# Design review: an antibody Fv against a bS18 acetyltransferase

The target was [ribosomal protein bS18]-alanine N-acetyltransferase from unclassified Candidatus Epulonipiscium.

Target sequence: MIIRKALEIDVDEIAEIEKNTFTLPWNKKEILQDLNNPIATYFVAVEDNKVVGYIGYWLVVGEASITSLAVREEYRQKGVAKTLLEKVLLTLKNNSAEFILLEVRVSNTIAQKLYTNFGFVEIAIRKNYYELPKEDAIVMKFKFLKEHTKYA

Starting Fv, with heavy (HC) and light (LC) chains each numbered sequentially: VH: EVQLVESGGGLVQPGGSLRLSCAASGFTLSDDEMNWVRQAPGKGLEWVSYINELVDSIYYADSVKGRFTISRDNAKNSLYLQMNSLRAEDTAVYYCARRNINFRPTRGPKISHYWGQGTLVTVSS VL: DIVMTQSPLSLPVTPGEPASISCRSSQSSPDNGEPIIVDWYLQKPGQSPQLLIYLVLNQASGVPDRFSGSGSGTDFTLKISRVEAEDVGVYYCMQLNRPRTFGQGTRLEIK

Co-folded model of the target and the binder:
């Protein structure tokens, strides 16, 4: 399994995973626009010569947000999401991120456990945040530890 | 419908204090980044203060640091700006503003940036 | 503090013509290695400011497609592809570093 930065050639496969994962998916145009967004970064997991998962984030002045994390159904529970999230945490640490925020459906206990195991902490509830079905979101936060001042 | 309504402006002498209020409706204040922005008569916009309680962040412009305090009251769904040691250069219309920046529509609604109507503070002898 | 400098300060435009507003930051690299990121606002006469463009290039809800933002590093641009009479007002950039700072404003007028 290879983790690499997403390219425009990946858009069709990302859109396929998006459509099969989320009830209100982004279309190909929206995905392409966010791949070209200067505050956004996307990584794909490639296995068997195809995109099997992806993760995206926005980084704004030390404040990071996970925009998406999805894995093809046939590749779930094989460490794909864990590996994608590890890549993002390392990348954000190296880009001086102060914290990472995300939202997750209150019913999505599998994703919540993944985030808790990485050190994310539940900090808020956003009522009726999701549609189809209407559902509250848990807001979770990962805070990076401050490093000692380094000599240049 | 999202609304922000400022109040508490008025005339005050130099060295005095005022407390501005911003009443929010149509959303829960603690879920969003809130700002105070001011505009002196005939002048441009100046950012004053920021609070985002989701991430325990509060910041101030250097021109007001140590004199102004931003806070909120969740029970009243209201934002406050306590202004102490007021100076003539603090004379301005004060706006509260809500800013959301983090989320794609496919994971929930993306809330637009909203501004109140402003409240005038005049610091004069 | 990061100083944001707008150019021009006054912009008379013929209706139907394009307009471009520049915003430049005083710093080429912030201390923490993060890029300068800006929002753009319009204050129409007698109104509160409204968001046009957020995070350099993203249109706010309800903003016409004729408005676009671009830029990187220290140089940022708001473009209006075809100016309409309703576009008159003062345009501000604001950088999102801490503390946040506005540019001095650009007054767009129909000539």
């Amino acid at each position: 399994m290879i983790i690499r930065k997403a390219l425009e050639i990946d858009v069709d496969e990302i859109a396929e995973i998006e459509k099969n994962t989320f009830t209100l998916p982004w279309n190909k145009k929206e995905i392409l626009q966010d791949l070209n967004n200067p505050i956004a970064t996307y990584f794909v997991a490639v296995e068997d010569n195809k995109v099997v998962g992806y993760i995206g984030y926005w980084l704004v002045v030390g404040e990071a947000s996970i925009t998406s994390l999805a894995v093809r159904e046939e590749y779930r529970q094989k460490g794909v999401a864990k590996t994608l999230l590890e890549k993002v945490l390392l990348t954000l640490k190296n880009n001086s991120a102060e914290f990472i925020l995300l939202e997750v459906r209150v019913s999505n206990t599998i994703a919540q456990k993944l985030y808790t195991n990485f050190g994310f902490v539940e900090i808020a509830i956003r009522k009726n945040y999701y549609e189809l079905p209407k559902e509250d979101a848990i807001v979770m936060k990962f805070k990076f530890l401050k490093e000692h001042t380094k000599y240049a | 419908e999202v609304q922000l309504v400022e109040s508490g402006g008025g005339l005050v002498q130099p060295g005095g204090s005022l407390r501005l209020s911003c009443a929010a409706s149509g959303f829960t204040l603690s879920d969003d980044e809130m700002n105070w922005v001011r505009q002196a008569p005939g002048k441009g916009l100046e950012w004053v203060s920021y609070i985002n309680e989701l991430v325990d962040s509060i910041y101030y412009a250097d021109s007001v640091k140590g004199r102004f305090t931003i806070s909120r009251d969740n029970a009243k769904n209201s934002l406050y700006l306590q202004m102490n040691s007021l100076r003539a250069e603090d004379t301005a219309v004060y706006y509260c503003a809500r800013r959301n920046i983090n989320f794609r529509p496919t994971r929930g609604p993306k809330i637009s940036h909203y501004w109140g109507q402003g409240t005038l503070v005049t610091v004069s002898s | 503090d990061i100083v944001m400098t707008q150019s021009p300060l006054s912009l008379p435009v013929t209706p139907g013509e394009p307009a471009s507003i520049s915003c430049r930051s005083s710093q080429s690299s912030p201390d923490n290695g993060e890029p300068i990121i800006v929002d753009w606002y319009l204050q129409k006469p007698g109104q509160s400011p409204q968001l046009l463009i957020y995070l350099v290039l993203n249109q706010a809800s309800g903003v016409p497609d004729r408005f676009s933002g671009s830029g990187s590093g220290t140089d940022f641009t708001l473009k209006i592809s075809r100016v309409e009479a309703e576009d008159v007002g003062v345009y501000y950039c604001m950088q999102l570093n801490r503390p946040r700072t506005f540019g001095q404003g650009t007054r767009l007028e129909i000539k």

Nothing was measured at the bench; all structures and binding outcomes were computed.

## Design 1

LC arginine 98, which formed salt bridges with target Glu63 and Glu98, was changed to alanine. This was predicted to impair binding relative to the start. No reliable pose emerged, but losing both charge pairs was the likely cause.

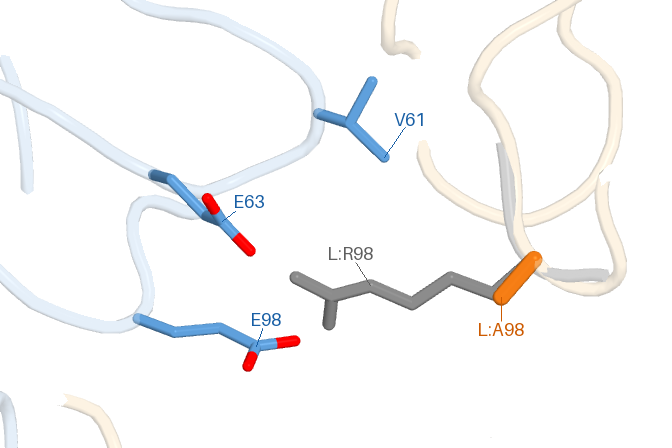
LC arginine 98 (gray) to alanine (orange), with target Val61, Glu63 and Glu98 (blue). The close-ups each come from a single predicted structure, whose polar contacts are dashed; the discussion ignores those that don't recur across predictions.

## Design 2

The substitutions were HC threonine 106 to glycine, arginine 107 to glutamine and glycine 108 to arginine. On the target, the threonine had touched Trp26, the arginine had engaged Glu18, Phe22 and the Thr67 backbone, and the glycine had grazed Tyr129.

The trio outperformed the start in silico and became the running best. HC Gln107 lay against target Leu24 and hydrogen-bonded through its backbone to Trp26, while HC Arg108 met target Trp26 and paired with Glu30. The loop's rearranged contacts may have helped, though no single substitution could be credited.

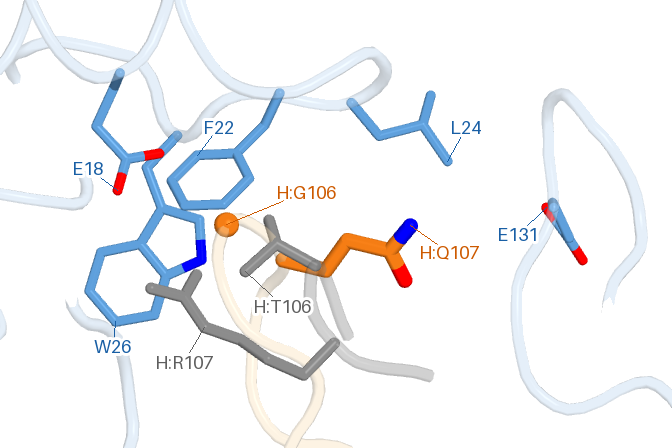
HC arginine 107 to glutamine and threonine 106 to glycine, old binder overlaid on the new pose, with target Glu18, Leu24 and Trp26.

## Design 3

HC glycine 106, loosely touching target residues including Phe22 and Trp26, became proline. The result was a predicted loss. Proline rested on target Trp26, but the HC Gln107 backbone bond to that residue disappeared, suggesting that the loop needed glycine's flexibility.

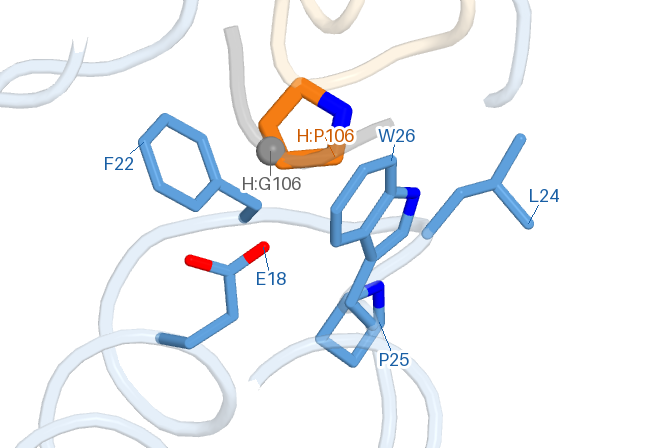
HC glycine 106 to proline, with target Phe22 and Trp26.

## Design 4

LC isoleucine 37 went to leucine, asparagine 97 to arginine and arginine 98 to phenylalanine. Their respective target partners had been Ile39 and Val60, Val61 (marginally), and Glu63 and Glu98. By the model, this design was far less likely to bind. Its pose was uncertain, though removing the salt bridges plausibly contributed again.

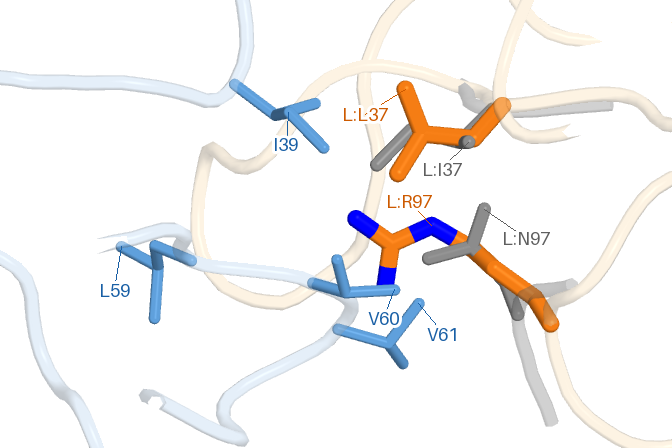
LC isoleucine 37 to leucine and asparagine 97 to arginine, with target Ile39, Val60 and Val61.

## Design 5

HC leucine 54 went to histidine, valine 55 to alanine and proline 105 to methionine. On the target, leucine had covered Ile123, valine Phe99 and Leu101, and proline Phe22 and Tyr130. A large predicted loss followed. Histidine kept Ile123 and methionine reached target Ile66 and Ser68, but alanine lost contact, perhaps uncovering a hydrophobic patch.

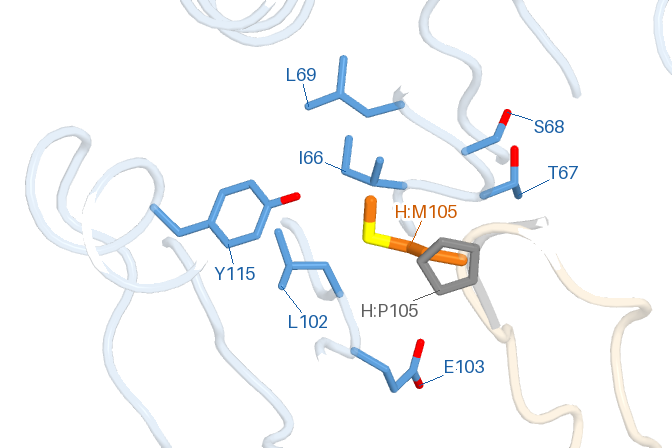
HC proline 105 to methionine, with target Ile66 and Ser68.

## Design 6

This design combined HC isoleucine 101 to leucine, HC proline 105 to isoleucine and LC leucine 55 to methionine. The originals had touched target Trp58; Phe22 and Tyr130; and Ile39, Trp58 and Val60, respectively. It was far inferior by the score. LC Met55 kept its partners, so suspicion fell on HC Leu101, which left Trp58, and HC Ile105, which moved to target Ile66 and Leu102.

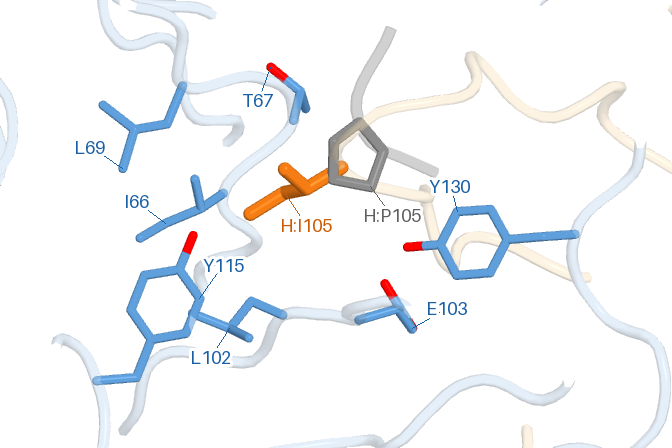
HC proline 105 to isoleucine, with target Ile66, Leu102 and Tyr130.

## Design 7

HC asparagine 52, which had no consistent partner, was changed to lysine. The substitution was predicted to improve binding and was carried forward. The longer, positive side chain formed a salt bridge with target Glu63, the probable source of the gain.

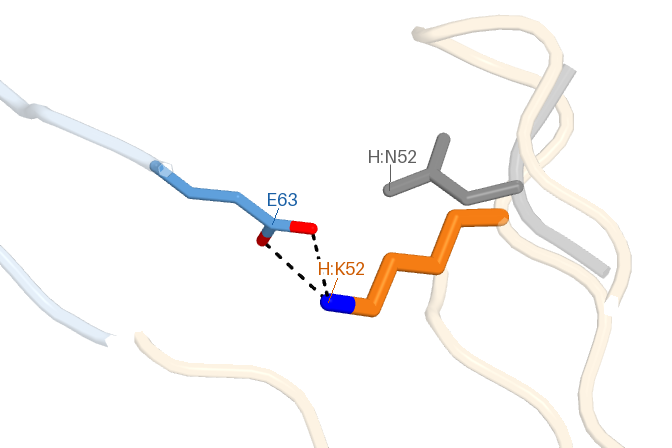
HC asparagine 52 to lysine, with target Glu63.

## Design 8

HC proline 109 went to lysine, LC leucine 55 to valine and LC asparagine 58 to aspartate. All had bordered target Trp58, with proline also on Trp26 and leucine on Ile39 and Val60. The design underperformed the running best in silico. Aspartate hydrogen-bonded to target Asn37, but lysine gave up the aromatic packing and valine lost Val60, which probably outweighed that bond.

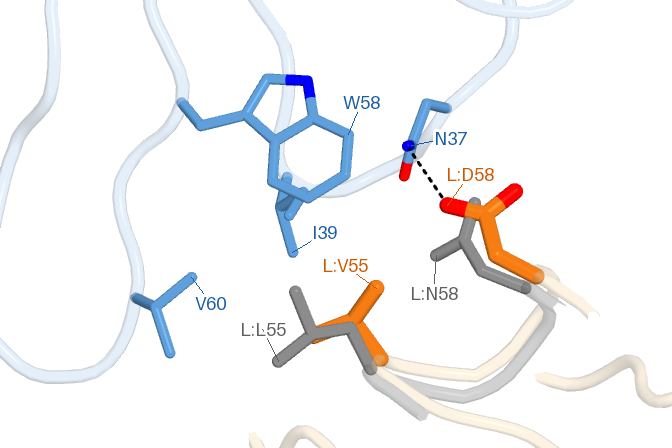
LC leucine 55 to valine and asparagine 58 to aspartate, with target Asn37, Trp58 and Val60.

## Design 9

The substitutions were HC aspartate 31 to tyrosine, HC valine 55 to glycine and LC asparagine 58 to alanine. On the target, aspartate had paired with Arg126, valine had covered Phe99 and Leu101, and asparagine had brushed Asn37 and Trp58. Binding became less likely, by the model. Tyrosine lay against target Ala124 and Arg126, while neither small residue held a contact. As in design 5, losing the valine was a plausible cause.

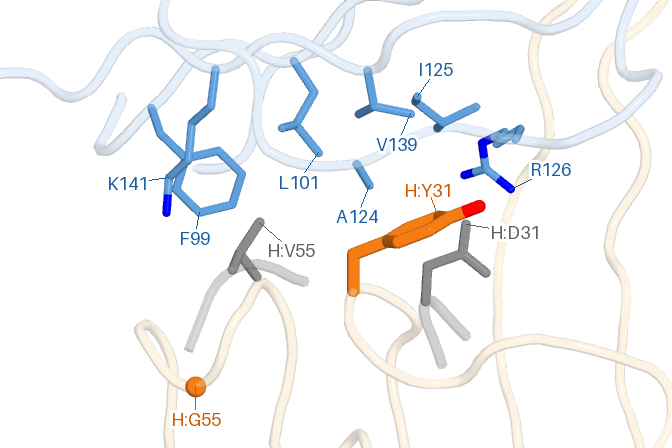
HC aspartate 31 to tyrosine and valine 55 to glycine, with target Phe99, Leu101 and Arg126.

## Design 10

HC phenylalanine 103 and arginine 104 both went to tyrosine, and LC asparagine 97 to phenylalanine. The first had touched target Trp58, Ser65, Thr67 and Tyr129, the second Tyr129, and the third, faintly, Val61. Predicted binding was essentially unchanged, and none was kept. The replacements retained most partners, which may explain the tie.

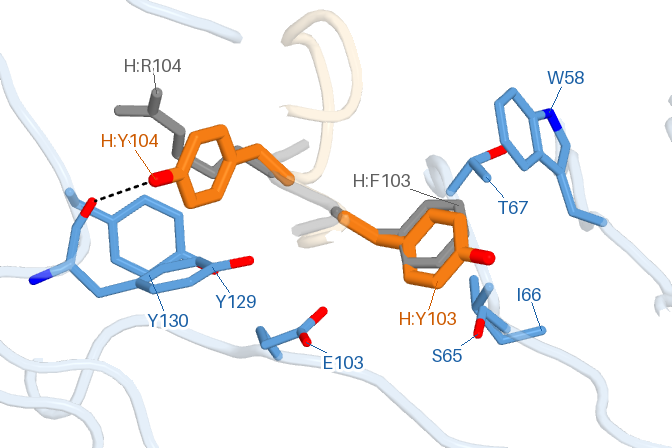
HC phenylalanine 103 and arginine 104 to tyrosine, with target Trp58, Thr67 and Tyr129.

## Design 11

HC arginine 108 went to isoleucine, LC leucine 96 to methionine and LC arginine 98 to aspartate. Their target partners had been Trp26 and Glu30; Val60 and Val61 (weakly); and Glu63 and Glu98. The combination was inferior by the score. Isoleucine preserved the packing, but aspartate lost both salt bridges and was presumably repelled by the glutamates.

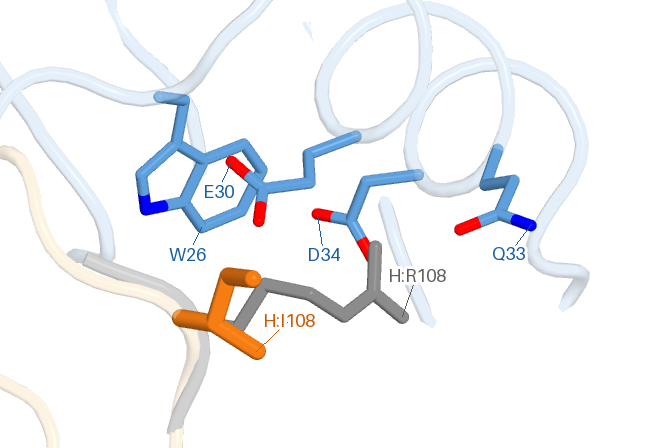
HC arginine 108 to isoleucine, with target Trp26 and Glu30.

## Design 12

LC asparagine 58, at the fringe of target Asn37 and Trp58, became methionine. It tied in silico with the running best, which stayed. Methionine settled against Trp58, apparently too peripheral a contact to matter.

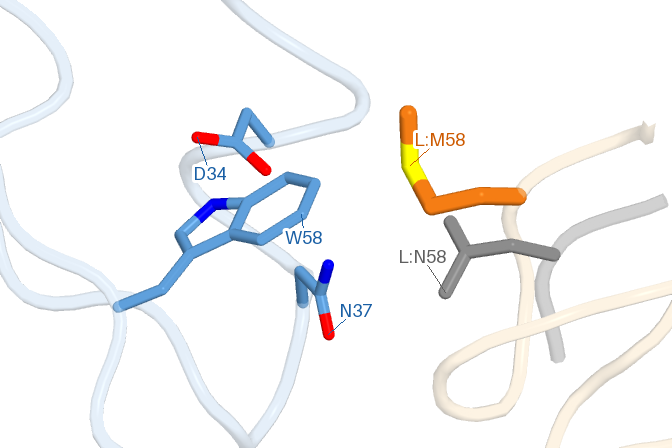
LC asparagine 58 to methionine, with target Asn37 and Trp58.

## Design 13

HC arginine 108, lying on target Trp26 and Glu30, reverted to glycine. The model saw little difference, and arginine was retained. The pose shifted, and HC Arg104 picked up target Glu18, Trp26 and Thr67, possibly compensating for the lost contacts.

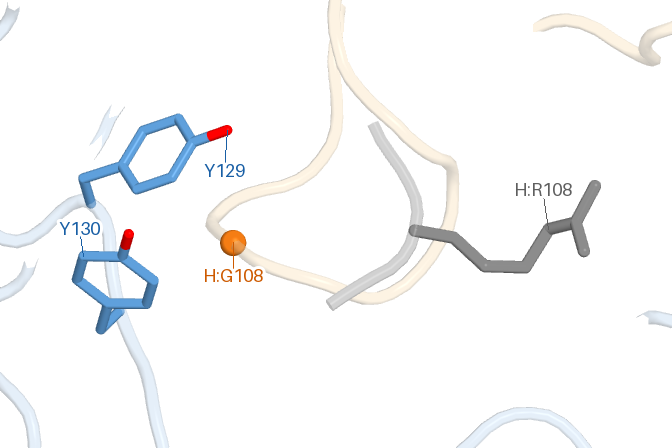
HC arginine 108 to glycine, old binder overlaid on the new pose, with target Tyr129 and Tyr130.

## Design 14

HC leucine 54 went to serine, HC proline 109 to asparagine and LC isoleucine 37 to tryptophan. They had covered target Ile123; Trp26 and Trp58; and Ile39 and Val60. Together the substitutions were predicted to impair binding severely. Tryptophan added target Pro38, but both polar replacements largely disengaged. Lost hydrophobic packing or tryptophan's bulk could have been responsible.

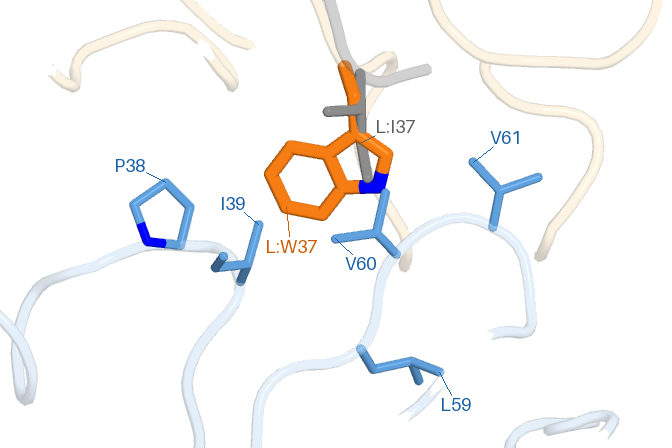
LC isoleucine 37 to tryptophan, with target Pro38, Ile39 and Val60.

## Design 15

LC asparagine 58, skimming target Asn37 and Trp58, was changed to serine. Neither gain nor loss was predicted, so design 7 remained the running best. Serine made no lasting contact, again suggesting a tolerant position.

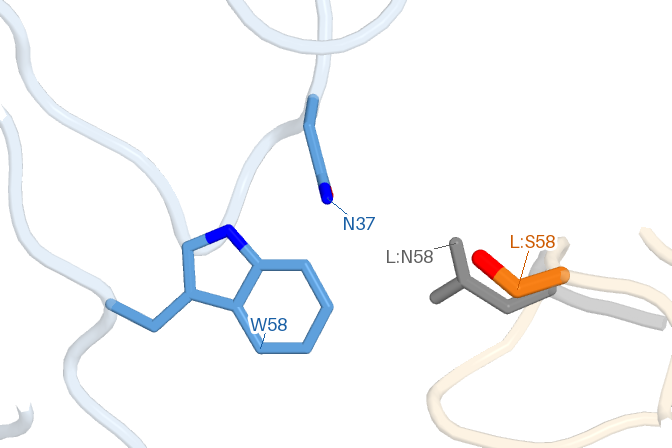
LC asparagine 58 to serine, with target Asn37 and Trp58.

## Design 16

LC aspartate 31, without a stable target contact, became leucine. This brought a predicted gain and a new running best. Leucine met target Val61, probably extending the hydrophobic interface, although several HC contacts also changed.

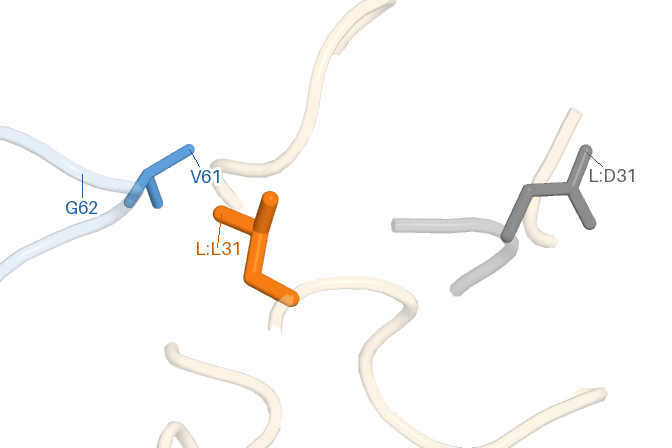
LC aspartate 31 to leucine, old binder overlaid on the new pose, with target Val61 and Gly62.

## Design 17

HC aspartate 31 went to phenylalanine, arginine 104 to isoleucine and proline 105 to phenylalanine. Their target partners had been Arg126; Tyr129 and Tyr130; and Phe22. The design was superior by the score and was kept.

HC Phe31 traded a salt bridge for packing against target Ala124 and Arg126, and HC Ile104 retained both tyrosines. HC Phe105 added target Ile66, Thr67 and Ser68 while holding Phe22, which methionine and isoleucine had lost. That reach may have helped, but it was never tested alone.

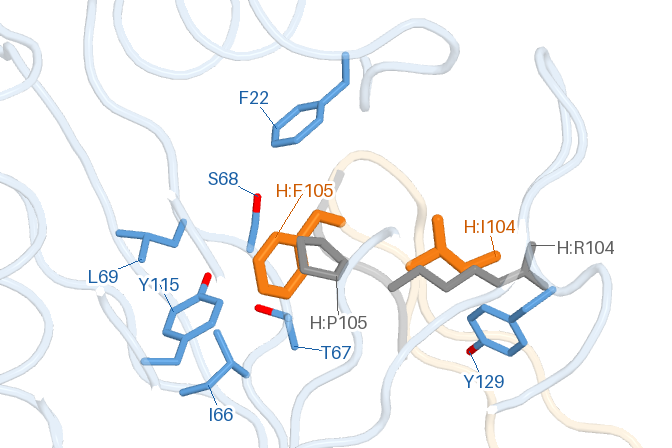
HC proline 105 to phenylalanine and arginine 104 to isoleucine, with target Phe22, Ile66 and Tyr129.

## What the predictions favored

Design 17 was the overall best, with a confidently modelled interface and a large predicted gain over the start. It carried the substitutions from designs 2, 7, 16 and 17.

Final sequence: VH: EVQLVESGGGLVQPGGSLRLSCAASGFTLSFDEMNWVRQAPGKGLEWVSYIKELVDSIYYADSVKGRFTISRDNAKNSLYLQMNSLRAEDTAVYYCARRNINFIFGQRPKISHYWGQGTLVTVSS VL: DIVMTQSPLSLPVTPGEPASISCRSSQSSPLNGEPIIVDWYLQKPGQSPQLLIYLVLNQASGVPDRFSGSGSGTDFTLKISRVEAEDVGVYYCMQLNRPRTFGQGTRLEIK

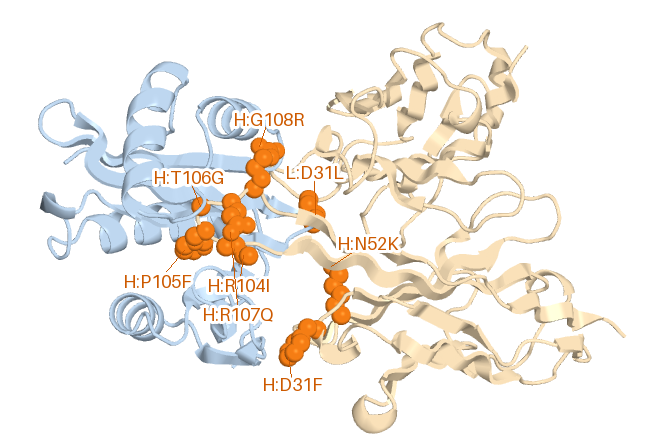
The final complex, with the target pale blue, the binder pale orange and substituted side chains as orange spheres.

The clearest preferences came from single substitutions: positive charge at HC 52 and LC 98, facing target Glu63; leucine at LC 31, against target Val61; and glycine over proline at HC 106.

Combined substitutions suggested, less firmly, keeping hydrophobic cover: HC Leu54 and Val55 on target Ile123, Phe99 and Leu101; LC Ile37 and Leu55 on target Ile39 and Val60; and HC Pro109 on target Trp26 and Trp58. Aromatic rings at HC 103 and 105 appeared to suit the surface around target Thr67. LC 58 and HC 104 and 108 tolerated change.

The predictions favored avoiding the removal of LC Arg98, a rigid residue at HC 106, and small or polar replacements at the hydrophobic contacts.